Side-chain replacements in a nanobody against a Clp R domain

The surface this nanobody covers consists mostly of one helix and the loop that follows it, together with a little of the target's N-terminal end. A phenylalanine and a methionine form a hydrophobic patch on the helix, with charged side chains and accessible backbone around it. The target is a Clp R domain-containing protein from a Candidatus Melainabacteria bacterium.

Target sequence: MMNNYNIERICTSSAERALLFAKEEARSFGHDVDARHLILGLLKEGKGIGAKHLNHMRVSAESVRELVQEAPKTTAYFRVGLQNHLERAFEECMRLGHDFIGSEHLLLSILDDGDNCEIFRRLKVDPSAERNNLLRLLGS

Starting nanobody sequence: QVQLVESGGALVQPGGSLRLSCAASGFTISNRIMRWYRQAPGKEREWVAGMVPRGNLPSYEDSVKGRFTISRDDARNTVYLQMNSLKPEDTAVYYCNVSLSENYWGQGTQVTVSS

The predicted pose of the binder on its target:
Amino acid sequence: MMNNYNIERICTSSAERALLFAKEEARSFGHDVDARHLILGLLKEGKGIGAKHLNHMRVSAESVRELVQEAPKTTAYFRVGLQNHLERAFEECMRLGHDFIGSEHLLLSILDDGDNCEIFRRLKVDPSAERNNLLRLLGS
Amino acid sequence: QVQLVESGGALVQPGGSLRLSCAASGFTISNRIMRWYRQAPGKEREWVAGMVPRGNLPSYEDSVKGRFTISRDDARNTVYLQMNSLKPEDTAVYYCNVSLSENYWGQGTQVTVSS
Repeated sequence: MMNNYNIERICTSSAERALLFAKEEARSFGHDVDARHLILGLLKEGKGIGAKHLNHMRVSAESVRELVQEAPKTTAYFRVGLQNHLERAFEECMRLGHDFIGSEHLLLSILDDGDNCEIFRRLKVDPSAERNNLLRLLGS
Repeated sequence: QVQLVESGGALVQPGGSLRLSCAASGFTISNRIMRWYRQAPGKEREWVAGMVPRGNLPSYEDSVKGRFTISRDDARNTVYLQMNSLKPEDTAVYYCNVSLSENYWGQGTQVTVSS
């Protein structure tokens, strides 16, 4: 069993702040953390590559917060939680040859998750195209 | 001089097993992230597995999870990839990688899985 505690220890300060903010957002609504809260956490952190790319995608905190305020039982795509996104971020970090999990790897984990497709449809974002754009930026 | 030398690639039948080795010289692997990549003919190089030295934390590409195991022997300065339940899709040249001041790669070792 992979220890989530160890994954969080290899995060950059930007990623750590984004995760903290995501946990605070989820707690304020009585939710477990999912992609909606992670996006809000990245936007509130504001300085990392993840936040900057979300801004390029024209994703606003207001639009995401509207999704958070919806009843969770109306959509299945809110089931993928923090554990799965951290594991995916770690995989993205390793794939890219990077030493630490940054906000960009958190965002890649969200964009790569097919369970989040309804979130991105509502935000008017093509997650595959934006994932490719972000990967191109990180590889150049 | 940083060097990575892969070995252990062979021709095997589907369902077979292989153990790849990556002997490192010019640096000590004990505090470094070590990675395996592979490149099939006509395709881009893809990440397969990696290991963070703190806590020996492994990570794997989805297609190899449960079949491949990365490990290390610090005394021999060597990283291994145990590959079980091999499939034709695993056919590739396998490369070891370390990122220091720049990325270093070995020459690669050919794995062929053919019925």

Numbering runs sequentially along each chain and follows no antibody scheme. All structures and changes in binding are computed, not measured.

In the starting model, the binder's CDR1 meets target Met94 and the loop beyond it, while CDR2 gathers around target Phe90. The framework also takes part, with Trp47 lying across target Glu91, Met94 and Arg95. Each candidate makes one replacement in the working design, meaning the best sequence so far.

It seems from the prediction that Gly50Met, placed in the starting design, is unfavorable to binding. Gly50, in CDR2, just grazes target Met94, and with methionine there the binder has no reliable placement. Probably there is too little room for a long side chain. Glycine stays.

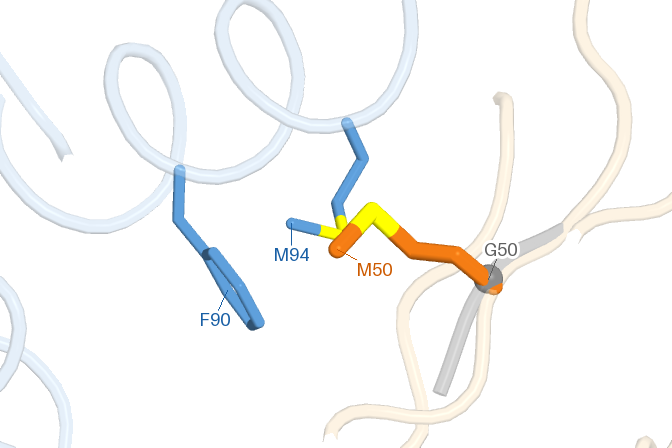
Gly50Met laid onto the earlier pose, with the old residue in gray, the new side chain in orange, and target Phe90 and Met94 in blue. In every panel, a dashed line is a polar contact in that particular model; the text goes by what most predictions agree on, which may be fewer bonds.

After Glu102Arg, the predicted affinity is about the same. Neither residue makes a lasting contact with the target from this CDR3 position, which presumably explains why even a charge reversal goes unnoticed. The working design keeps Glu102.

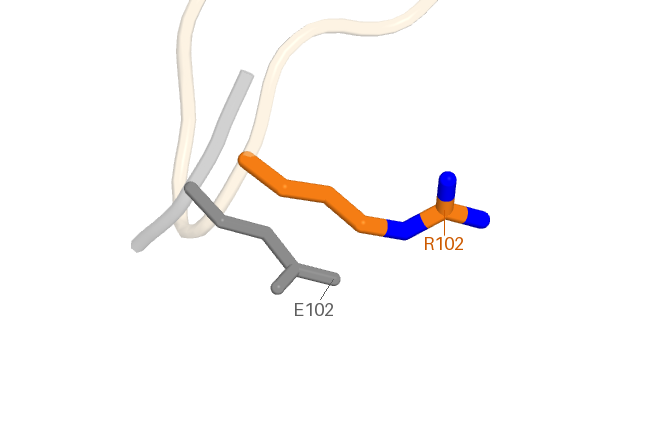
Glu102Arg, with no target residue near enough to be drawn.

As far as modelled binding goes, Ile33Leu is detrimental. Ile33, in CDR1, rests against target Met94 and Asp99, whereas the leucine variant finds no convincing pose. The two side chains are isomers, so shape appears to matter here beyond hydrophobicity alone. The replacement is dropped.

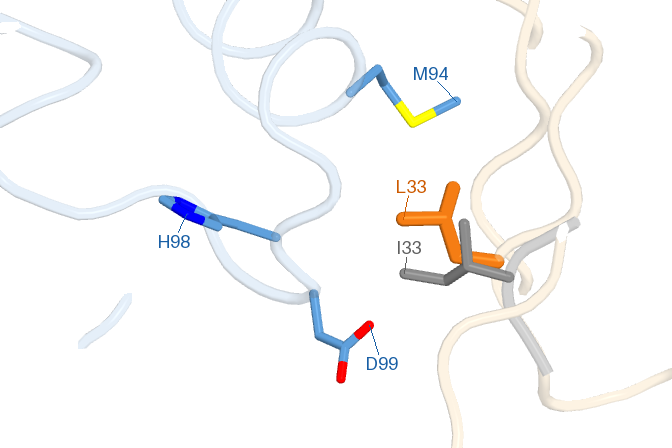
Ile33Leu beside target Met94, His98 and Asp99.

The complex bearing Arg35Met is predicted to be looser than that of the working design. Binder Arg35 reaches from CDR1 along target Met94 and Gly97 and hydrogen-bonds to the backbone of Met94 and His98, where the helix ends. Methionine is long and flexible but cannot donate those bonds, which may be why the pose becomes uncertain. Arginine stays.

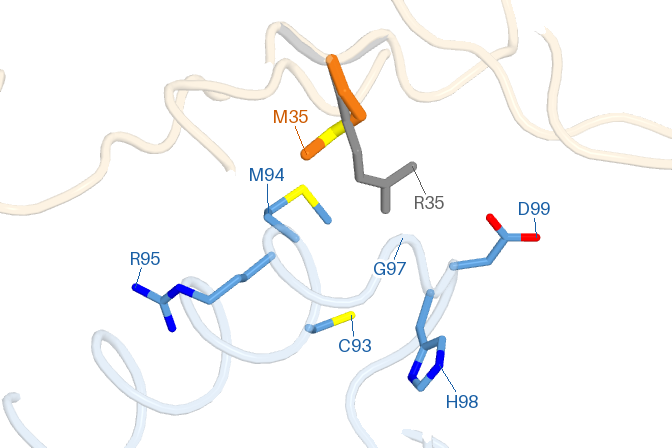
Arg35Met laid onto the earlier pose, near target Met94, Gly97, His98 and Asp99.

Arg35Tyr also weakens the computed affinity and is set aside. No dependable arrangement of the complex emerges. Tyrosine can donate a hydrogen bond, but a hydroxyl on a rigid ring is probably a poor substitute for a guanidinium group that engages several backbone carbonyls at once.

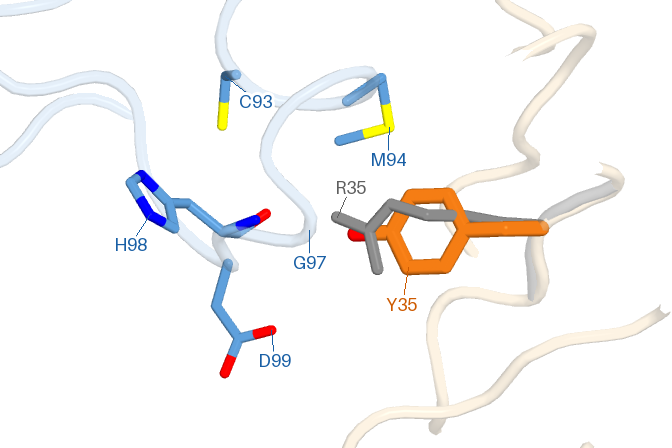
Arg35Tyr laid onto the earlier pose, near target Cys93, Met94, Gly97, His98 and Asp99.

Setting Ile33Trp against the working design, the predicted advantage goes to the variant by a wide margin. Where isoleucine reached only target Met94 and Asp99, tryptophan also covers Ile10, Phe90, Cys93 and Phe100. The broad indole seems to fill a largely hydrophobic hollow between the two helical segments and the loop. Its neighbors adjust too: binder Arg35 gains a salt bridge to target Asp99, binder Val52 and Leu57 pick up target Tyr5, and Val52 leaves target Met94. Trp33 is carried forward.

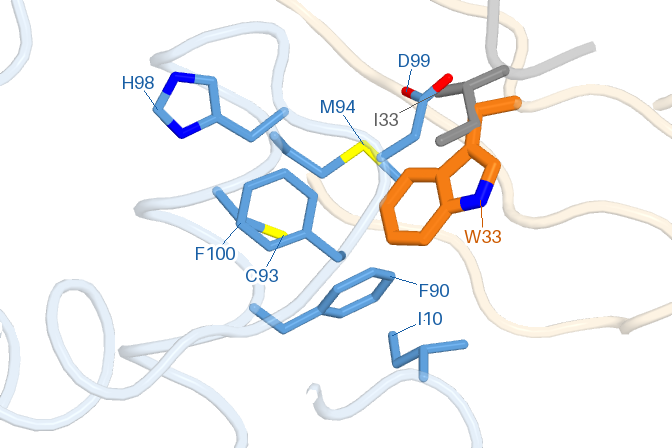
Ile33Trp among target Ile10, Phe90, Cys93, Met94, His98, Asp99 and Phe100.

Pro58Ile, placed in this new working design, appears favorable to predicted binding. The CDR2 proline only brushes target Phe90, and isoleucine only brushes Met2 and Phe90, so direct contact hardly explains the gain. Removing the proline may let the loop settle differently, since binder Leu57 now meets target Asn6, and both it and Val52 let go of target Tyr5. Ile58 joins the working design.

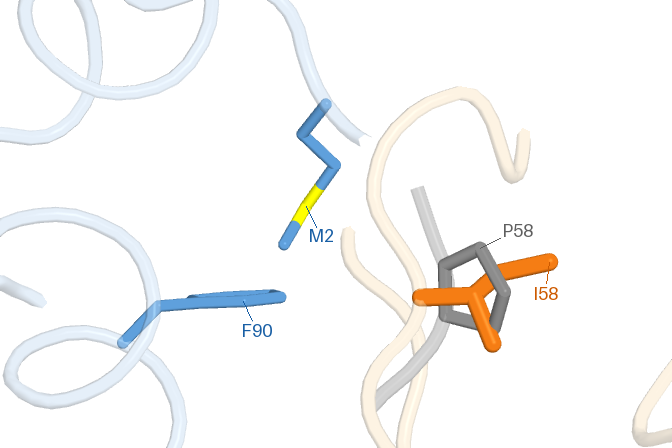
Pro58Ile beside target Met2 and Phe90.

After Arg35Thr, the computed affinity is far lower. The arginine by now supplies the salt bridge to target Asp99 as well as its bonds to the target backbone. Threonine is neutral and presumably much too short to span that gap, and the binder no longer docks in a well-defined way. Arg35 is retained.

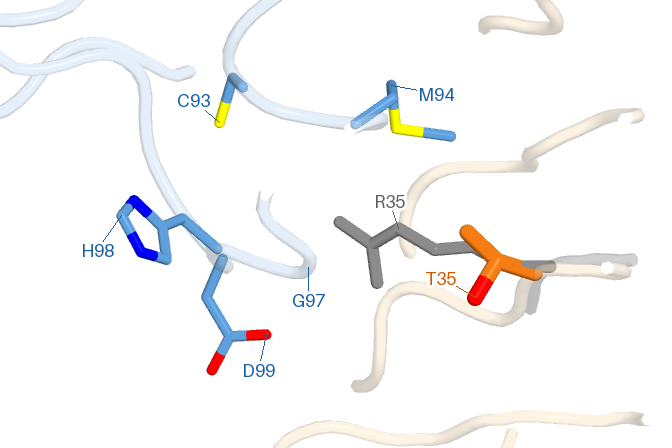
Arg35Thr with target Cys93, Met94, Gly97, His98 and Asp99.

For predicted binding, Asn56Lys is essentially neutral. The CDR2 asparagine skims target Asn6, and lysine holds no consistent contact, so there seems to be little to lose and nothing gained. The binder keeps Asn56.

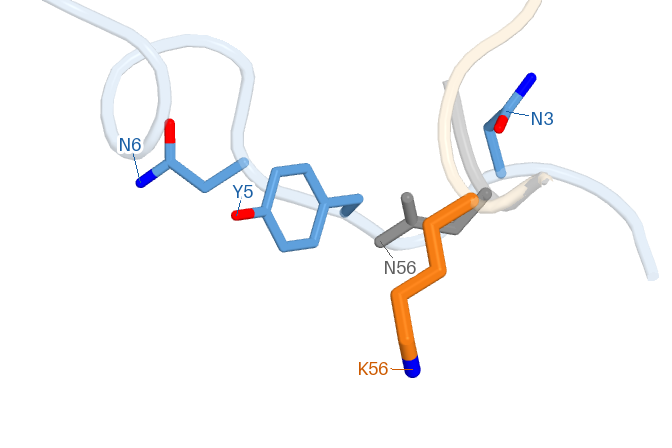
Asn56Lys near target Asn3, Tyr5 and Asn6.

With Gly55Tyr, the complex is expected to be tighter than with the working design. Glycine at this CDR2 position has no stable contact. The tyrosine lies against target Asn6, Arg9 and Ile10 on the N-terminal helix, and its own backbone hydrogen-bonds to Asn6. A flat ring plausibly suits the nonpolar surface offered by Ile10 and the stem of Arg9. Elsewhere, binder Arg35 adds a bond to the backbone of target Cys93, and binder Ser59 meets target Glu91. Tyr55 is adopted.

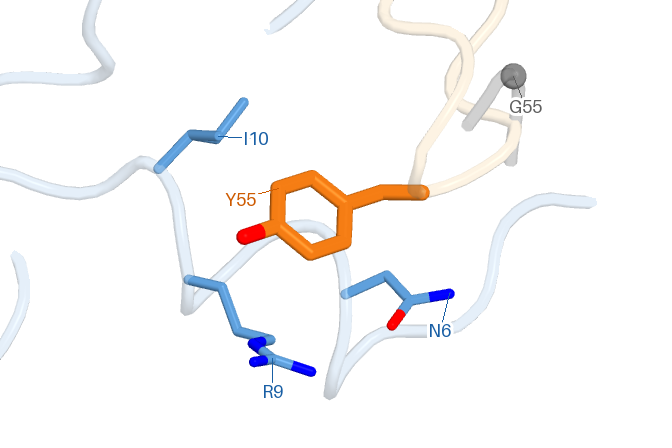
Gly55Tyr with target Asn6, Arg9 and Ile10, the earlier binder laid onto the new pose.

Trp33Val weakens the modelled affinity. Of the whole target patch under the indole, valine reaches only Met94, and binder Arg35 loses its bond to target Cys93. A salt bridge forms between binder Glu61 and target Arg95, but apparently does not make up for the lost packing. Tryptophan stays.

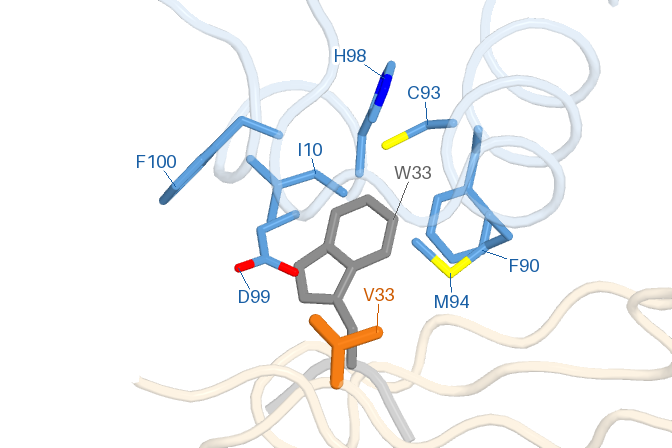
Trp33Val among target Ile10, Phe90, Cys93, Met94, His98, Asp99 and Phe100.

Between Ser59His and the working design, the prediction strongly favors the working design, which stands. Ser59, in CDR2, is tucked against target Phe90 and Glu91, and with histidine there is no trustworthy pose. The likely reason is that an imidazole ring cannot fit where the binder runs so close to the helix.

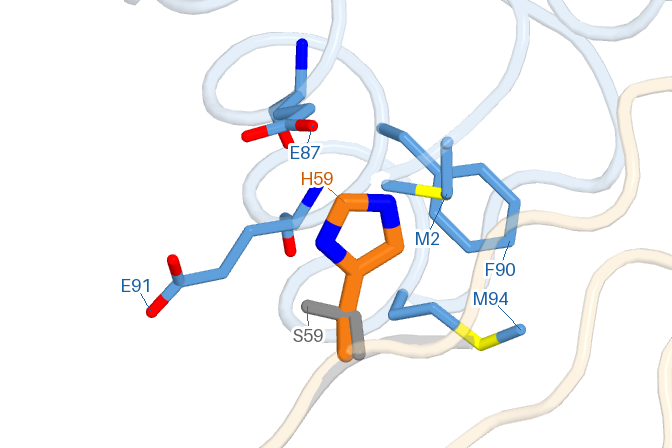
Ser59His laid onto the earlier pose, near target Met2, Glu87, Phe90, Glu91 and Met94.

Tyr55Asn, placed in the working design, seems unfavorable to computed binding. Asparagine still touches target Asn6 and hydrogen-bonds to that residue's backbone, but it gives up Arg9 and Ile10. The contacts of binder Arg35 with target Cys93 and of binder Ser59 with target Glu91 go too. A polar link to Asn6 apparently cannot replace the ring's coverage, and tyrosine is kept.

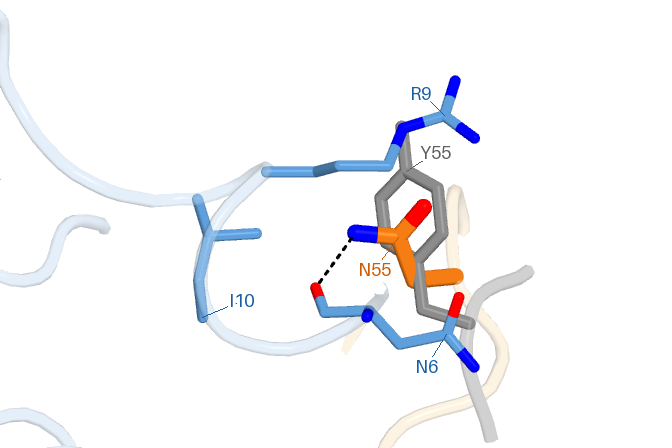
Tyr55Asn beside target Asn6, Arg9 and Ile10.

After Ile58Arg, the expected affinity is about unchanged. Arginine, like isoleucine, makes only glancing contact with target Met2 and Phe90. That such different side chains do equally well supports the idea that the earlier gain came from losing proline. Binder Arg35 and Ser59 again lose target Cys93 and Glu91 respectively, so those contacts look dispensable. Ile58 remains.

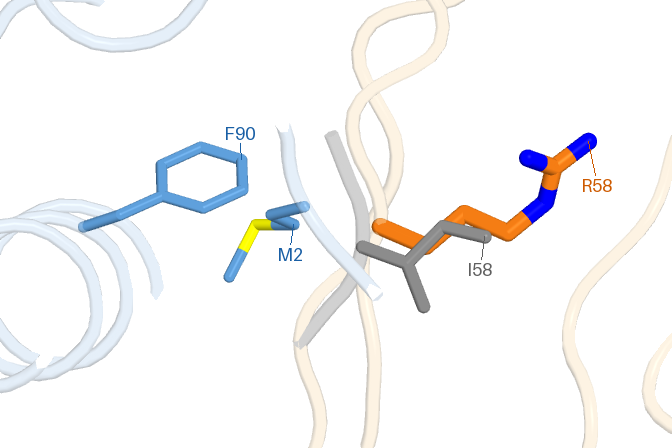
Ile58Arg beside target Met2 and Phe90.

As far as predicted binding goes, Tyr55Phe is about neutral. Phenylalanine preserves the main-chain hydrogen bond to target Asn6 and the packing against Asn6, Arg9 and Ile10, although binder Ser59 slips off target Glu91. This points to the ring as the useful part, with little owed to the hydroxyl. The working design keeps Tyr55.

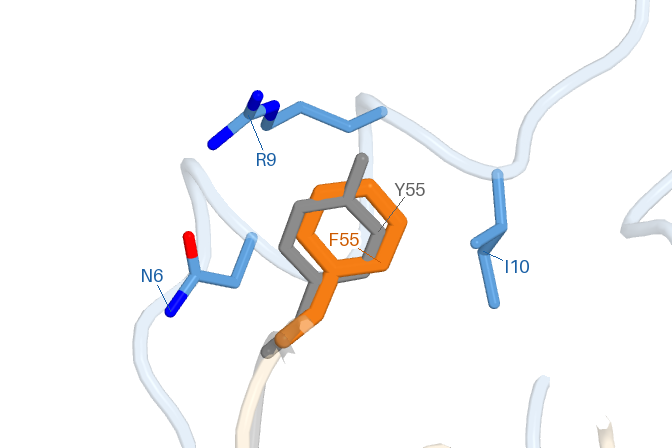
Tyr55Phe beside target Asn6, Arg9 and Ile10.

The complex bearing Gly50Leu is predicted to be far looser. As with methionine, putting bulk where glycine sits just off target Met94 leaves the binder without a settled placement. The side chain probably props the two surfaces apart, however well its chemistry might suit the patch. Glycine is retained.

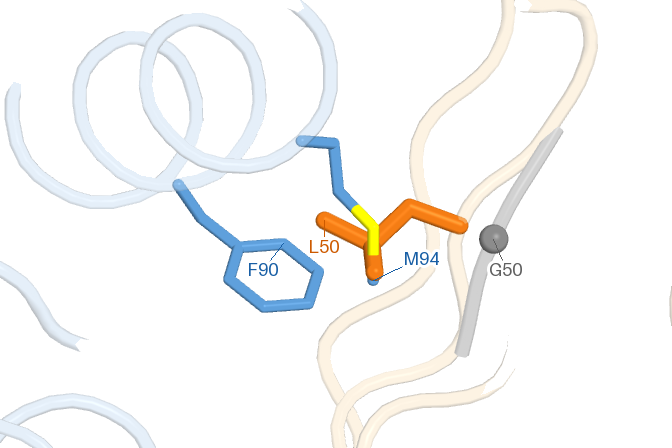
Gly50Leu laid onto the earlier pose, near target Phe90 and Met94.

Arg35Tyr, now tried alongside Trp33, Tyr55 and Ile58, greatly weakens the predicted affinity. This time there is a pose to inspect. Tyrosine still lies against target Met94 and Gly97 and bonds to the backbone of His98, but the bonds to the Cys93 and Met94 backbone and the salt bridge to Asp99 are gone. Binder Ser59 also loses target Glu91. Arginine's charge and multiple donors thus seem to be what this site rewards, and Arg35 stays.

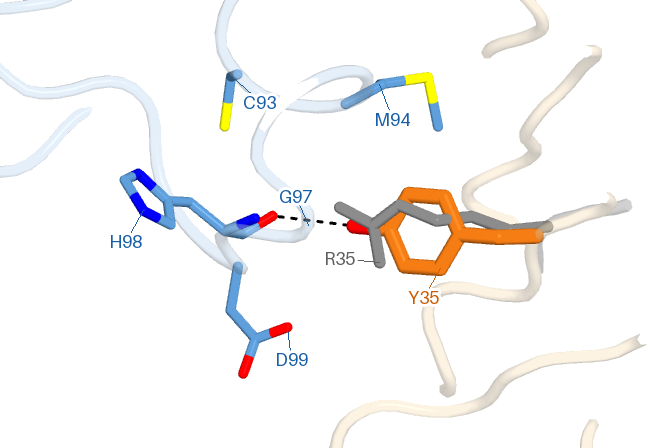
Arg35Tyr with target Cys93, Met94, Gly97, His98 and Asp99.

The best design overall carries Ile33Trp, Gly55Tyr and Pro58Ile. It is predicted to bind far better than the starting nanobody, and its interface is modelled with confidence.

Final sequence: QVQLVESGGALVQPGGSLRLSCAASGFTISNRWMRWYRQAPGKEREWVAGMVPRYNLISYEDSVKGRFTISRDDARNTVYLQMNSLKPEDTAVYYCNVSLSENYWGQGTQVTVSS

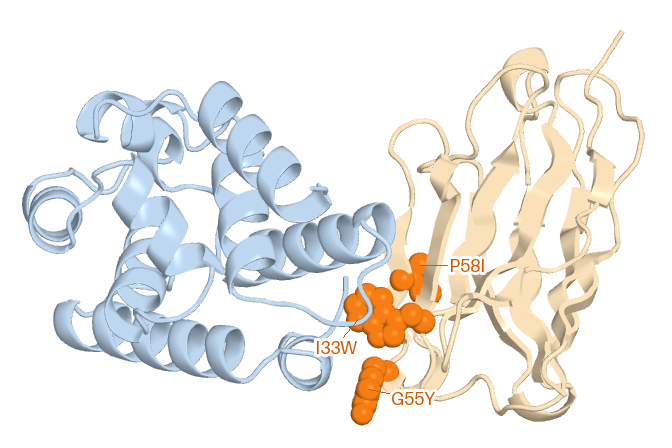
The whole final complex, with the target in pale blue, the binder in pale orange, and the side chains introduced by Ile33Trp, Gly55Tyr and Pro58Ile as orange spheres.

Against this target, the predictions favor a binder anchored by two CDR1 residues. Position 33 does best with tryptophan, broad enough to reach from target Ile10 across Phe90 and Met94 to Phe100. Position 35 needs arginine, which bonds to the target backbone at the end of the helix and pairs with Asp99. In CDR2, an aromatic ring at 55, either tyrosine or phenylalanine, extends the interface over target Asn6, Arg9 and Ile10, and position 58 does about as well with arginine as with the isoleucine that improves on proline. Binder Trp47, Val52 and Leu57 add packing and Lys65 pairs with target Glu91, though no candidate tests their importance.

The predictions argue against smaller aliphatic residues at binder position 33, neutral substitutes for Arg35, and glycine or asparagine at 55. They also disfavor bulk at Gly50 and Ser59, where the binder appears to need small residues to lie close to the helix. Adding positive charge at 56 or 102 makes little difference. Larger side chains are favored where there is open target surface for them to cover, as at 33 and 55.